# Mutating a minibinder against a head decoration protein

The target is the head decoration protein of Raoultella sp. 10-1.

Target sequence: MLTDIEDRSFRDVCIYRDDPIFSHYTKTFATLAVDTVPGTLLASDGTAYASGSDILIALDSHKAGANVPVIVVDRGVVLNRAGLIGTNATAVANAIAAIKAAGLNRVSE

Starting binder sequence: HKKRRRKRRRFELYLSEDKARQLVERLMDAGLTTKQVRKQVRKYLRIAFDDDDDDDDDDDDEEIIKLYTEEILRYFNRYLRERQ

In silico complex, binder last:
Amino acid sequence: MLTDIEDRSFRDVCIYRDDPIFSHYTKTFATLAVDTVPGTLLASDGTAYASGSDILIALDSHKAGANVPVIVVDRGVVLNRAGLIGTNATAVANAIAAIKAAGLNRVSE
Amino acid sequence: HKKRRRKRRRFELYLSEDKARQLVERLMDAGLTTKQVRKQVRKYLRIAFDDDDDDDDDDDDEEIIKLYTEEILRYFNRYLRERQ
């Protein structure tokens, strides 16, 4: 059973936010190396997140490309753990640890 | 007794001149073209109005989103004229 990722919505990722506008931010990636859907884990250089503190969580869908303006999580959000999309389970576990360490957002079960 | 209406509070957020200006400036700083700004403002408002209520029969939200998109764009166009 393949999940239709193209039908994902913001609600699959974001359970709660402190500010309806400013809990999110638009980051324009000079190079976006992977397609995004809500929940896609990225590094700031536009590659898929693997580990470390350089993590962004996409909230909208885009195709890989140049100069792509992606809405990403900023602060004050409770994220749905099941809605995070990494390349593998280790990347997701690393993302959760990094999100908790930054202390700007929370992760729900 | 009834609690405060959630949509009215969100409406007051979008009428704030300071918040509209801040959103527009951030989108300009992110490098969006004038055409892209309309699309991006609409995305932000969809996210803002995608509330914690699981009842998705609120098709009225799309009309409200269109209304506030146009209000923010009026401020944006005024802002652009003043900088030109």

All structures and outcomes here are computed predictions, not experimental measurements.

1. The binder takes glutamine 22 to arginine in helix 2 and tyrosine 44 to glutamine in helix 3. Gln22 rests on target Phe22, while Tyr44 touches target Ile21 and Ile71 and hydrogen-bonds to Thr26. The predicted effect is negligible, so the starting design stays. Arg22 still meets Phe22, and Gln44 keeps the Thr26 bonds while trading Ile21 for target His24, probably an even exchange.

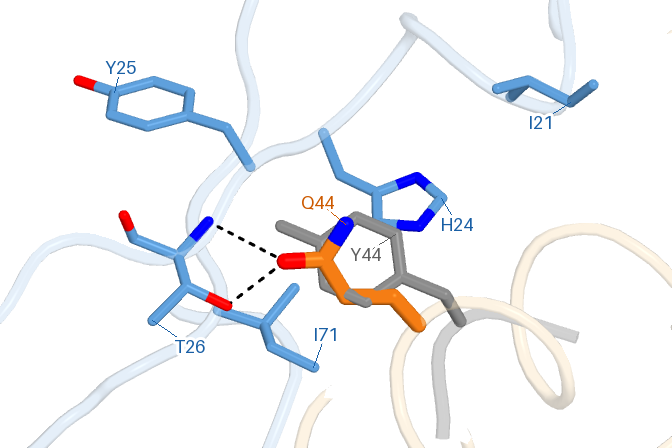
Tyrosine 44 to glutamine, old side chain gray and new orange, with target residues including Ile21, His24 and Thr26 in blue. Each close-up shows one of several predicted models, with close polar atoms joined by dashes; only those that persist from model to model count as bonds in the text.

2. Alanine 48 to valine in helix 3 comes with aspartate 50 to tyrosine in the following loop. Ala48 contacts target Arg17 and Pro20; Asp50 touches target Phe10 and salt-bridges Arg11. The complex is likely looser than the starting one. Val48 adds target Ile21 and Tyr50 adds target Ser9, but the salt bridge and binder Tyr44's bonds to Thr26 disappear, plausibly outweighing those gains.

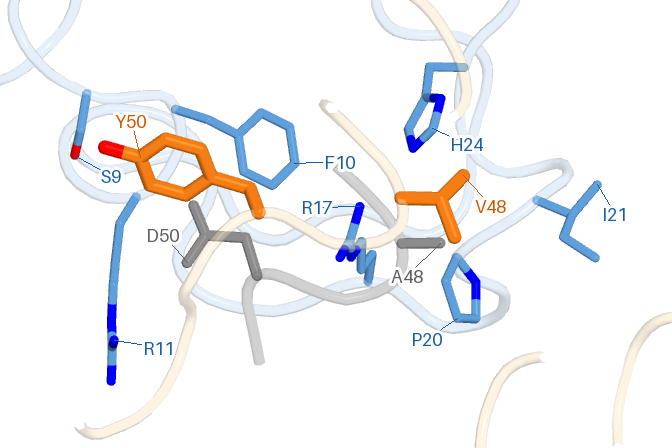
Aspartate 50 to tyrosine and alanine 48 to valine, near target Phe10, Arg11 and Pro20.

3. Leucine 27 to phenylalanine in helix 2 accompanies tyrosine 44 to histidine. Leu27 grazes target Thr26, to which Tyr44 hydrogen-bonds. Predicted binding strengthens, and this becomes the best design so far. Phe27 remains peripheral, while His44 exchanges the tyrosine's contacts for target His24 and a hydrogen bond to the target's Ile21 backbone. That bond may help, though neither mutation is tested alone.

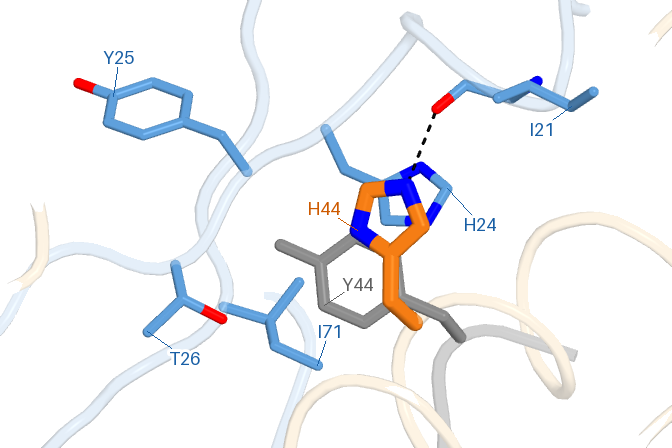
Tyrosine 44 to histidine, near target Ile21, His24 and Thr26.

4. Glutamine 22 to proline alters a helical residue lying against target Phe22. The mutant should bind much as the best design so far does, and is not kept. Pro22 preserves the contact, suggesting that the amide is dispensable.

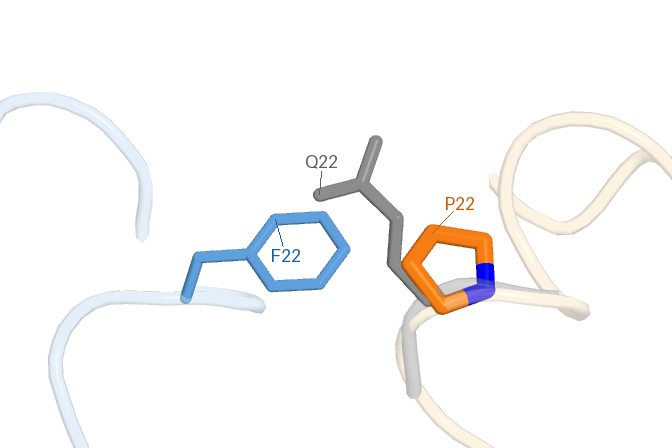
Glutamine 22 to proline, beside target Phe22.

5. Leucine 23 to glutamate in helix 2 joins alanine 48 to glutamine; the old residues touch target Phe22 and Ile21, respectively. The predicted verdict is strongly detrimental. The binder shifts, Glu23 meets target Tyr25 instead, and Gln48 adds target Pro20. A carboxylate probably suits the leucine's hydrophobic surroundings poorly, although Gln48 may share the blame.

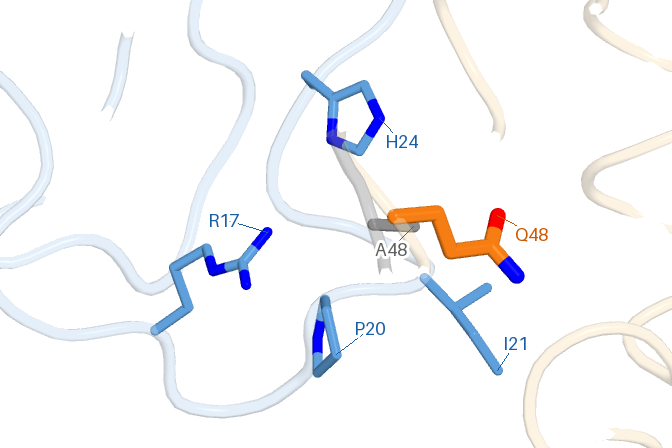
Alanine 48 to glutamine, near target Pro20 and Ile21.

6. Lysine 19 to arginine in helix 2 is paired with glutamine 40 to asparagine in helix 3. Lys19 salt-bridges target Asp19 and touches Phe22; Gln40 hydrogen-bonds to target Thr26 and touches Pro69. The complex is likely about as tight, and neither is retained. Arg19 reproduces the lysine's contacts, while the shorter Asn40 loses an apparently expendable bond to Thr26.

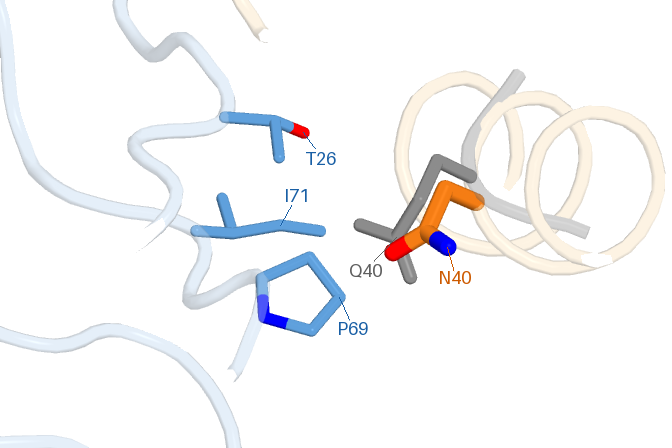
Glutamine 40 to asparagine, near target Thr26 and Pro69.

7. Glutamine 22 to asparagine and alanine 48 to valine change residues touching target Phe22 and Ile21, respectively. Predicted affinity holds level, so design 3 stays. Both contacts survive and Val48 adds target Pro20. Valine's being tolerated here points to the loss of binder Asp50 as the likelier problem in design 2.

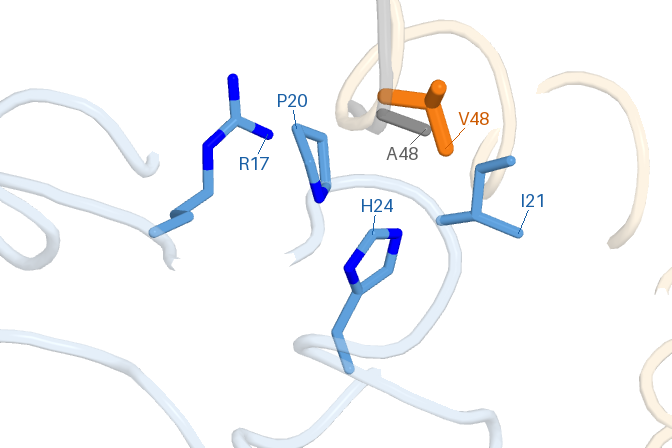
Alanine 48 to valine, near target Pro20 and Ile21.

8. Tyrosine 14 to methionine changes a loop residue that brushes target Ile21, and phenylalanine 49 to leucine a helix 3 residue without lasting target contact. The mutant should bind about as well as design 3, which stands. Met14 settles against Ile21 and Leu49 stays uninvolved, so both positions seem peripheral.

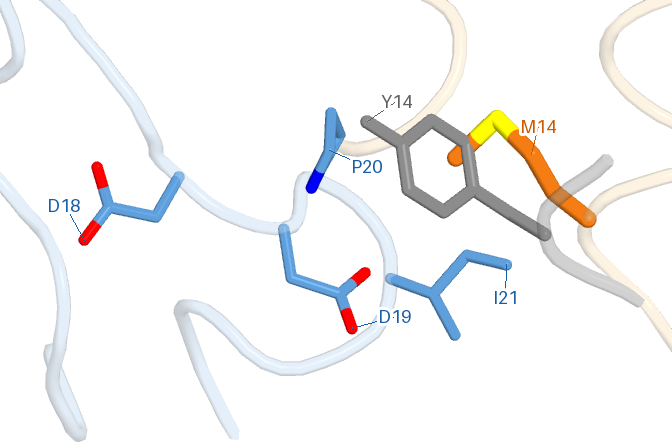
Tyrosine 14 to methionine, near target Asp19, Pro20 and Ile21.

9. Arginine 26 to asparagine replaces a helix 2 residue that bonds to the target's His24 backbone and salt-bridges its Asp74, close to its Arg75. The mutation is predicted to be inconsequential and is left behind. Asn26 merely grazes target Phe22; relief of repulsion from Arg75 may offset the lost attractions.

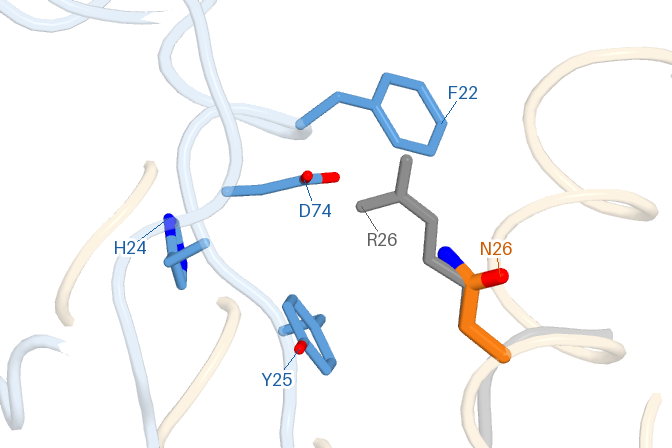
Arginine 26 to asparagine, near target Phe22, His24 and Asp74.

10. Leucine 32 to asparagine changes a loop residue resting on target Pro69. The complex is likely looser than with the best design so far. Asn32 hydrogen-bonds to target Thr26 and Thr28, but binder Gln40 and Ala30 lose their bonds to those threonines. The amide seems only to displace existing bonds while sacrificing a hydrophobic side chain.

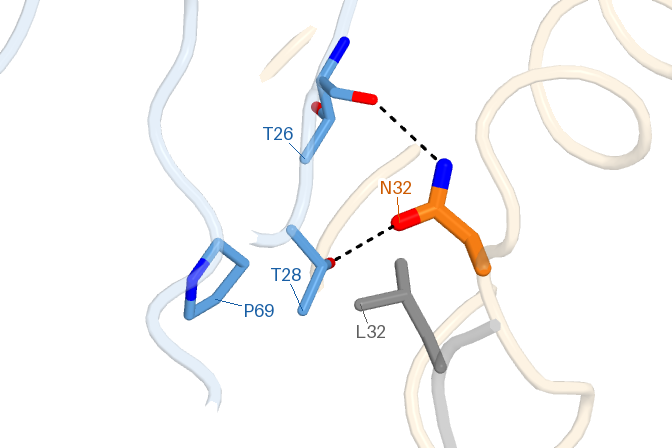
Leucine 32 to asparagine, near target Thr26, Thr28 and Pro69.

11. Isoleucine 47 to tryptophan alters a helix 3 residue nestled among target Phe10, His24 and Ile71, its backbone bonded to target Arg17. Predicted binding weakens sharply. Trp47 keeps these contacts and reaches target Leu59 and Asp60, but binder His44 loses its bond to target Ile21. The indole is probably too bulky to fit without disturbing its neighbors.

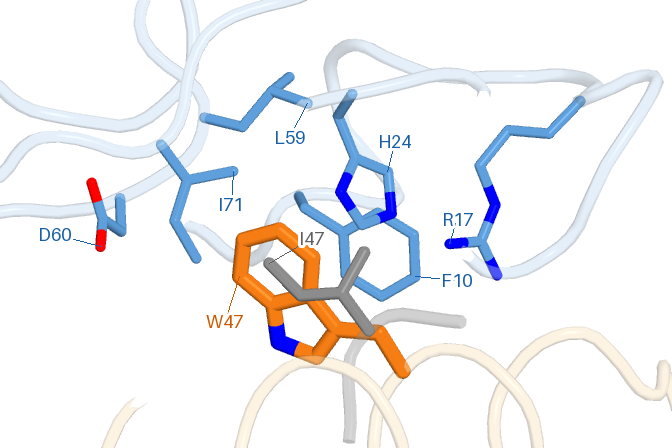
Isoleucine 47 to tryptophan, among target Phe10, His24, Leu59 and Ile71.

12. Valine 24 to alanine changes a helix 2 residue with no persistent target contact. The mutant should bind more avidly than design 3, and becomes the best design so far. Ala24 also stays off the target, but neighboring binder Leu23 regains contact with target Ile21. The effect looks indirect, perhaps because a smaller side chain lets the helix settle.

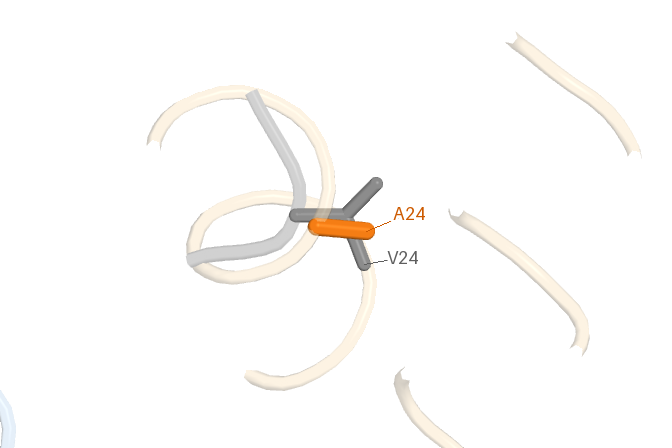
Valine 24 to alanine, with no target residue close enough to show.

13. Leucine 23 to lysine comes with aspartate 54 to tyrosine. Leu23 covers target Ile21 and Phe22, whereas Asp54, in the acidic loop, has no regular target partner. The predicted effect is detrimental. Lys23 keeps both contacts and bonds to the target's His24 backbone, while Tyr54 stays free. As in design 5, burying a charge at position 23 is the likely cost, though neither design isolates it.

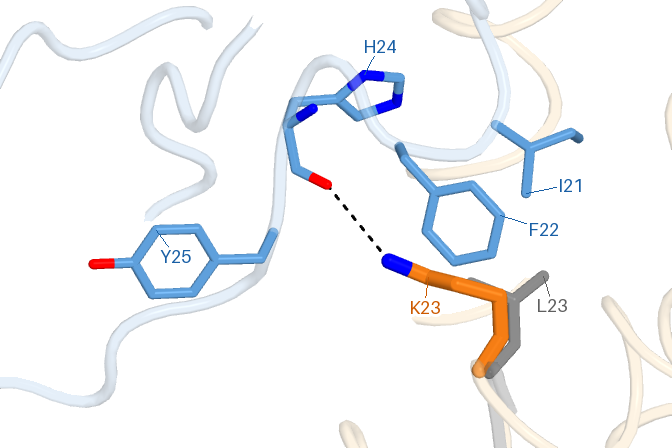
Leucine 23 to lysine, near target Ile21, Phe22 and His24.

14. Aspartate 52 to leucine changes a loop residue lying against target Arg11. The complex is likely about as tight as with design 12, which stays. Leu52 moves onto target Phe10, Ile15 and Arg17; the contacts do not explain why this wider footprint brings no gain.

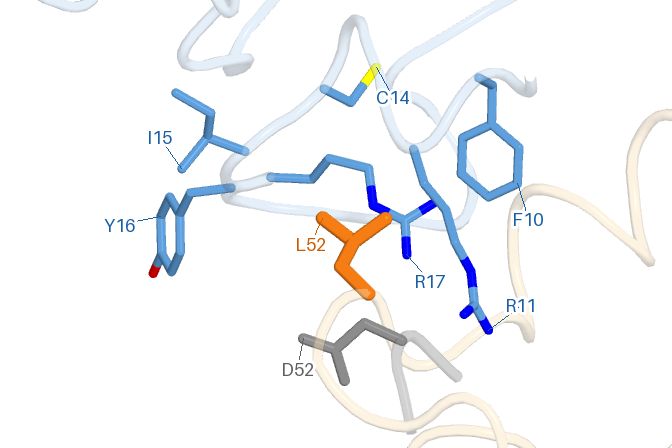
Aspartate 52 to leucine, near target Phe10, Arg11, Ile15 and Arg17.

15. Aspartate 54 to glycine removes a loop side chain that has no stable hold on the target. Predicted binding strength persists, and the mutation is not adopted. Gly54 is equally unengaged, suggesting that this position contributes little.

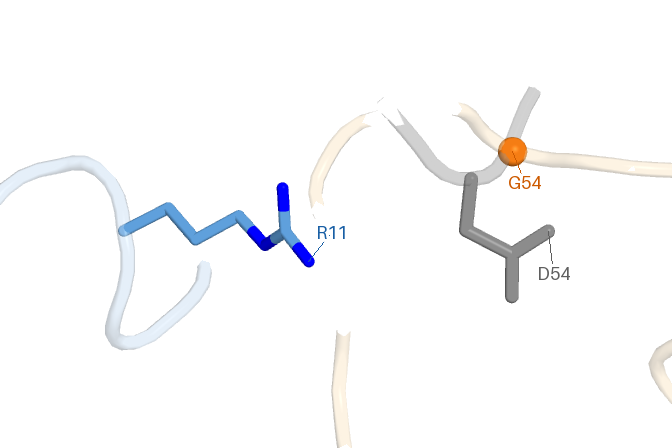
Aspartate 54 to glycine, with target Arg11.

16. Lysine 19 to serine accompanies leucine 23 to valine. Both old residues touch target Phe22, and Leu23 also reaches target Ile21. The mutant should bind much like design 12, so neither is kept. Both new residues meet Phe22, but Val23 loses Ile21. Staying nonpolar may matter more than that contact, which therefore hardly explains design 12's gain by itself.

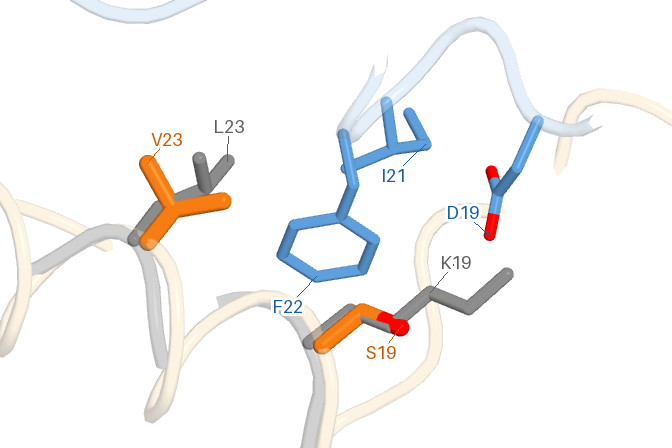
Leucine 23 to valine and lysine 19 to serine, near target Ile21 and Phe22.

17. Phenylalanine 27 to methionine joins aspartate 50 to alanine. Phe27 skims target Thr26; Asp50 touches target Phe10, salt-bridges Arg11 and bonds through its backbone to Arg17. The predicted penalty is large. Met27 still skims Thr26, while Ala50 keeps only Phe10. The lost salt bridge is the leading suspect, echoing design 2, but replacing Phe27 may also contribute.

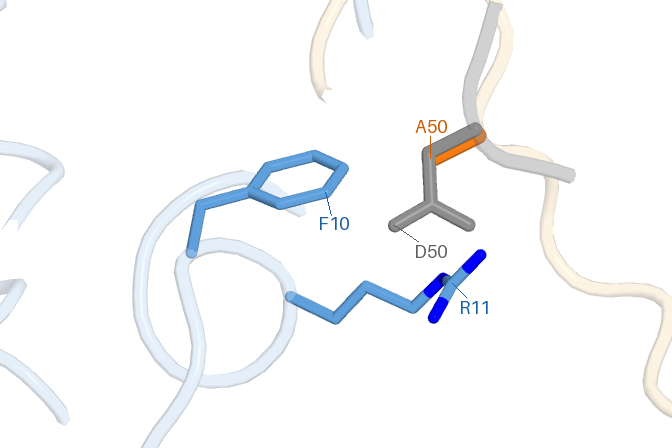
Aspartate 50 to alanine, near target Phe10 and Arg11.

18. Lysine 19 to arginine is combined with glutamine 40 to glutamate. Lys19 touches target Phe22, and Gln40 contacts target Thr26 and Pro69. The complex is likely no tighter or looser, and design 12 remains. Arg19 adds target Ile21 and a salt bridge to target Asp19, while Glu40 loses the Thr26 hydrogen bond. These changes may be minor or may cancel.

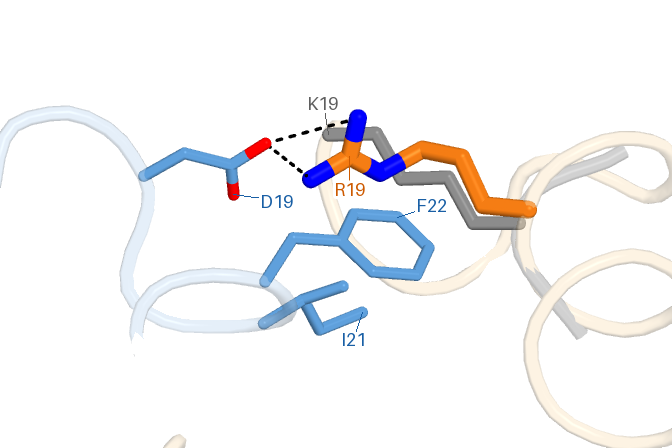
Lysine 19 to arginine, near target Asp19, Ile21 and Phe22.

19. Glutamine 22 to valine and leucine 32 to isoleucine change residues against target Phe22 and Pro69, respectively. Predicted affinity is essentially unchanged, and neither is carried forward. Val22 keeps Phe22, while Ile32 switches to target Thr26. Set beside design 10, this suggests that hydrophobic character matters more at position 32 than touching Pro69.

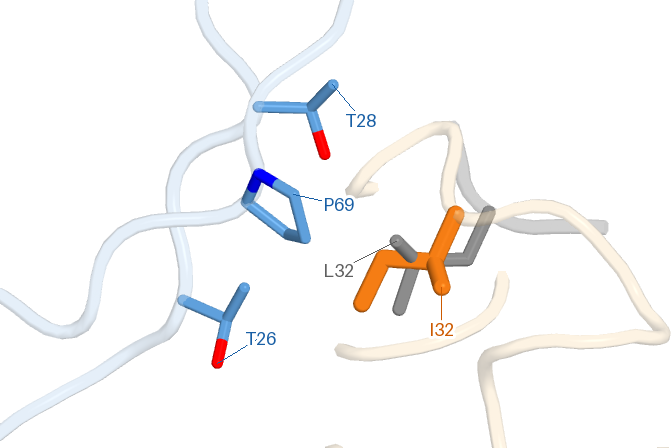
Leucine 32 to isoleucine, near target Thr26, Thr28 and Pro69.

The best overall is design 12, carrying valine 24 to alanine, leucine 27 to phenylalanine and tyrosine 44 to histidine. It is predicted to bind far better than the start, with a confidently modelled interface.

Final binder sequence: HKKRRRKRRRFELYLSEDKARQLAERFMDAGLTTKQVRKQVRKHLRIAFDDDDDDDDDDDDEEIIKLYTEEILRYFNRYLRERQ

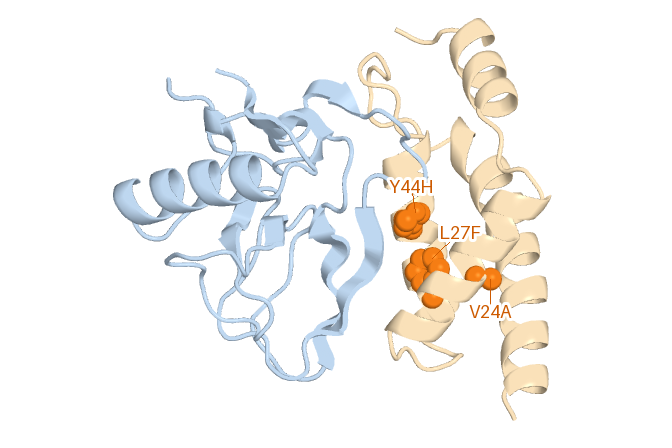
The final complex, target pale blue and binder pale orange, with the mutated side chains as orange spheres.

The predictions favor moderately sized aliphatic side chains at three binder positions: 47 among target Phe10, His24 and Ile71; 23 against target Phe22; and 32 near target Pro69 and Thr26. They also favor binder Asp50 opposite target Arg11, a small Ala24 off the interface, and His44 bonded to the target's Ile21 backbone, with Phe27 as its inseparable companion in these comparisons. Binder positions 14, 19, 22, 26, 40 and 52 tolerate the substitutions tried. The predictions argue against tryptophan at 47 and asparagine at 32 and, on the evidence of paired mutations, against adding a charge at 23 or removing the one at 50.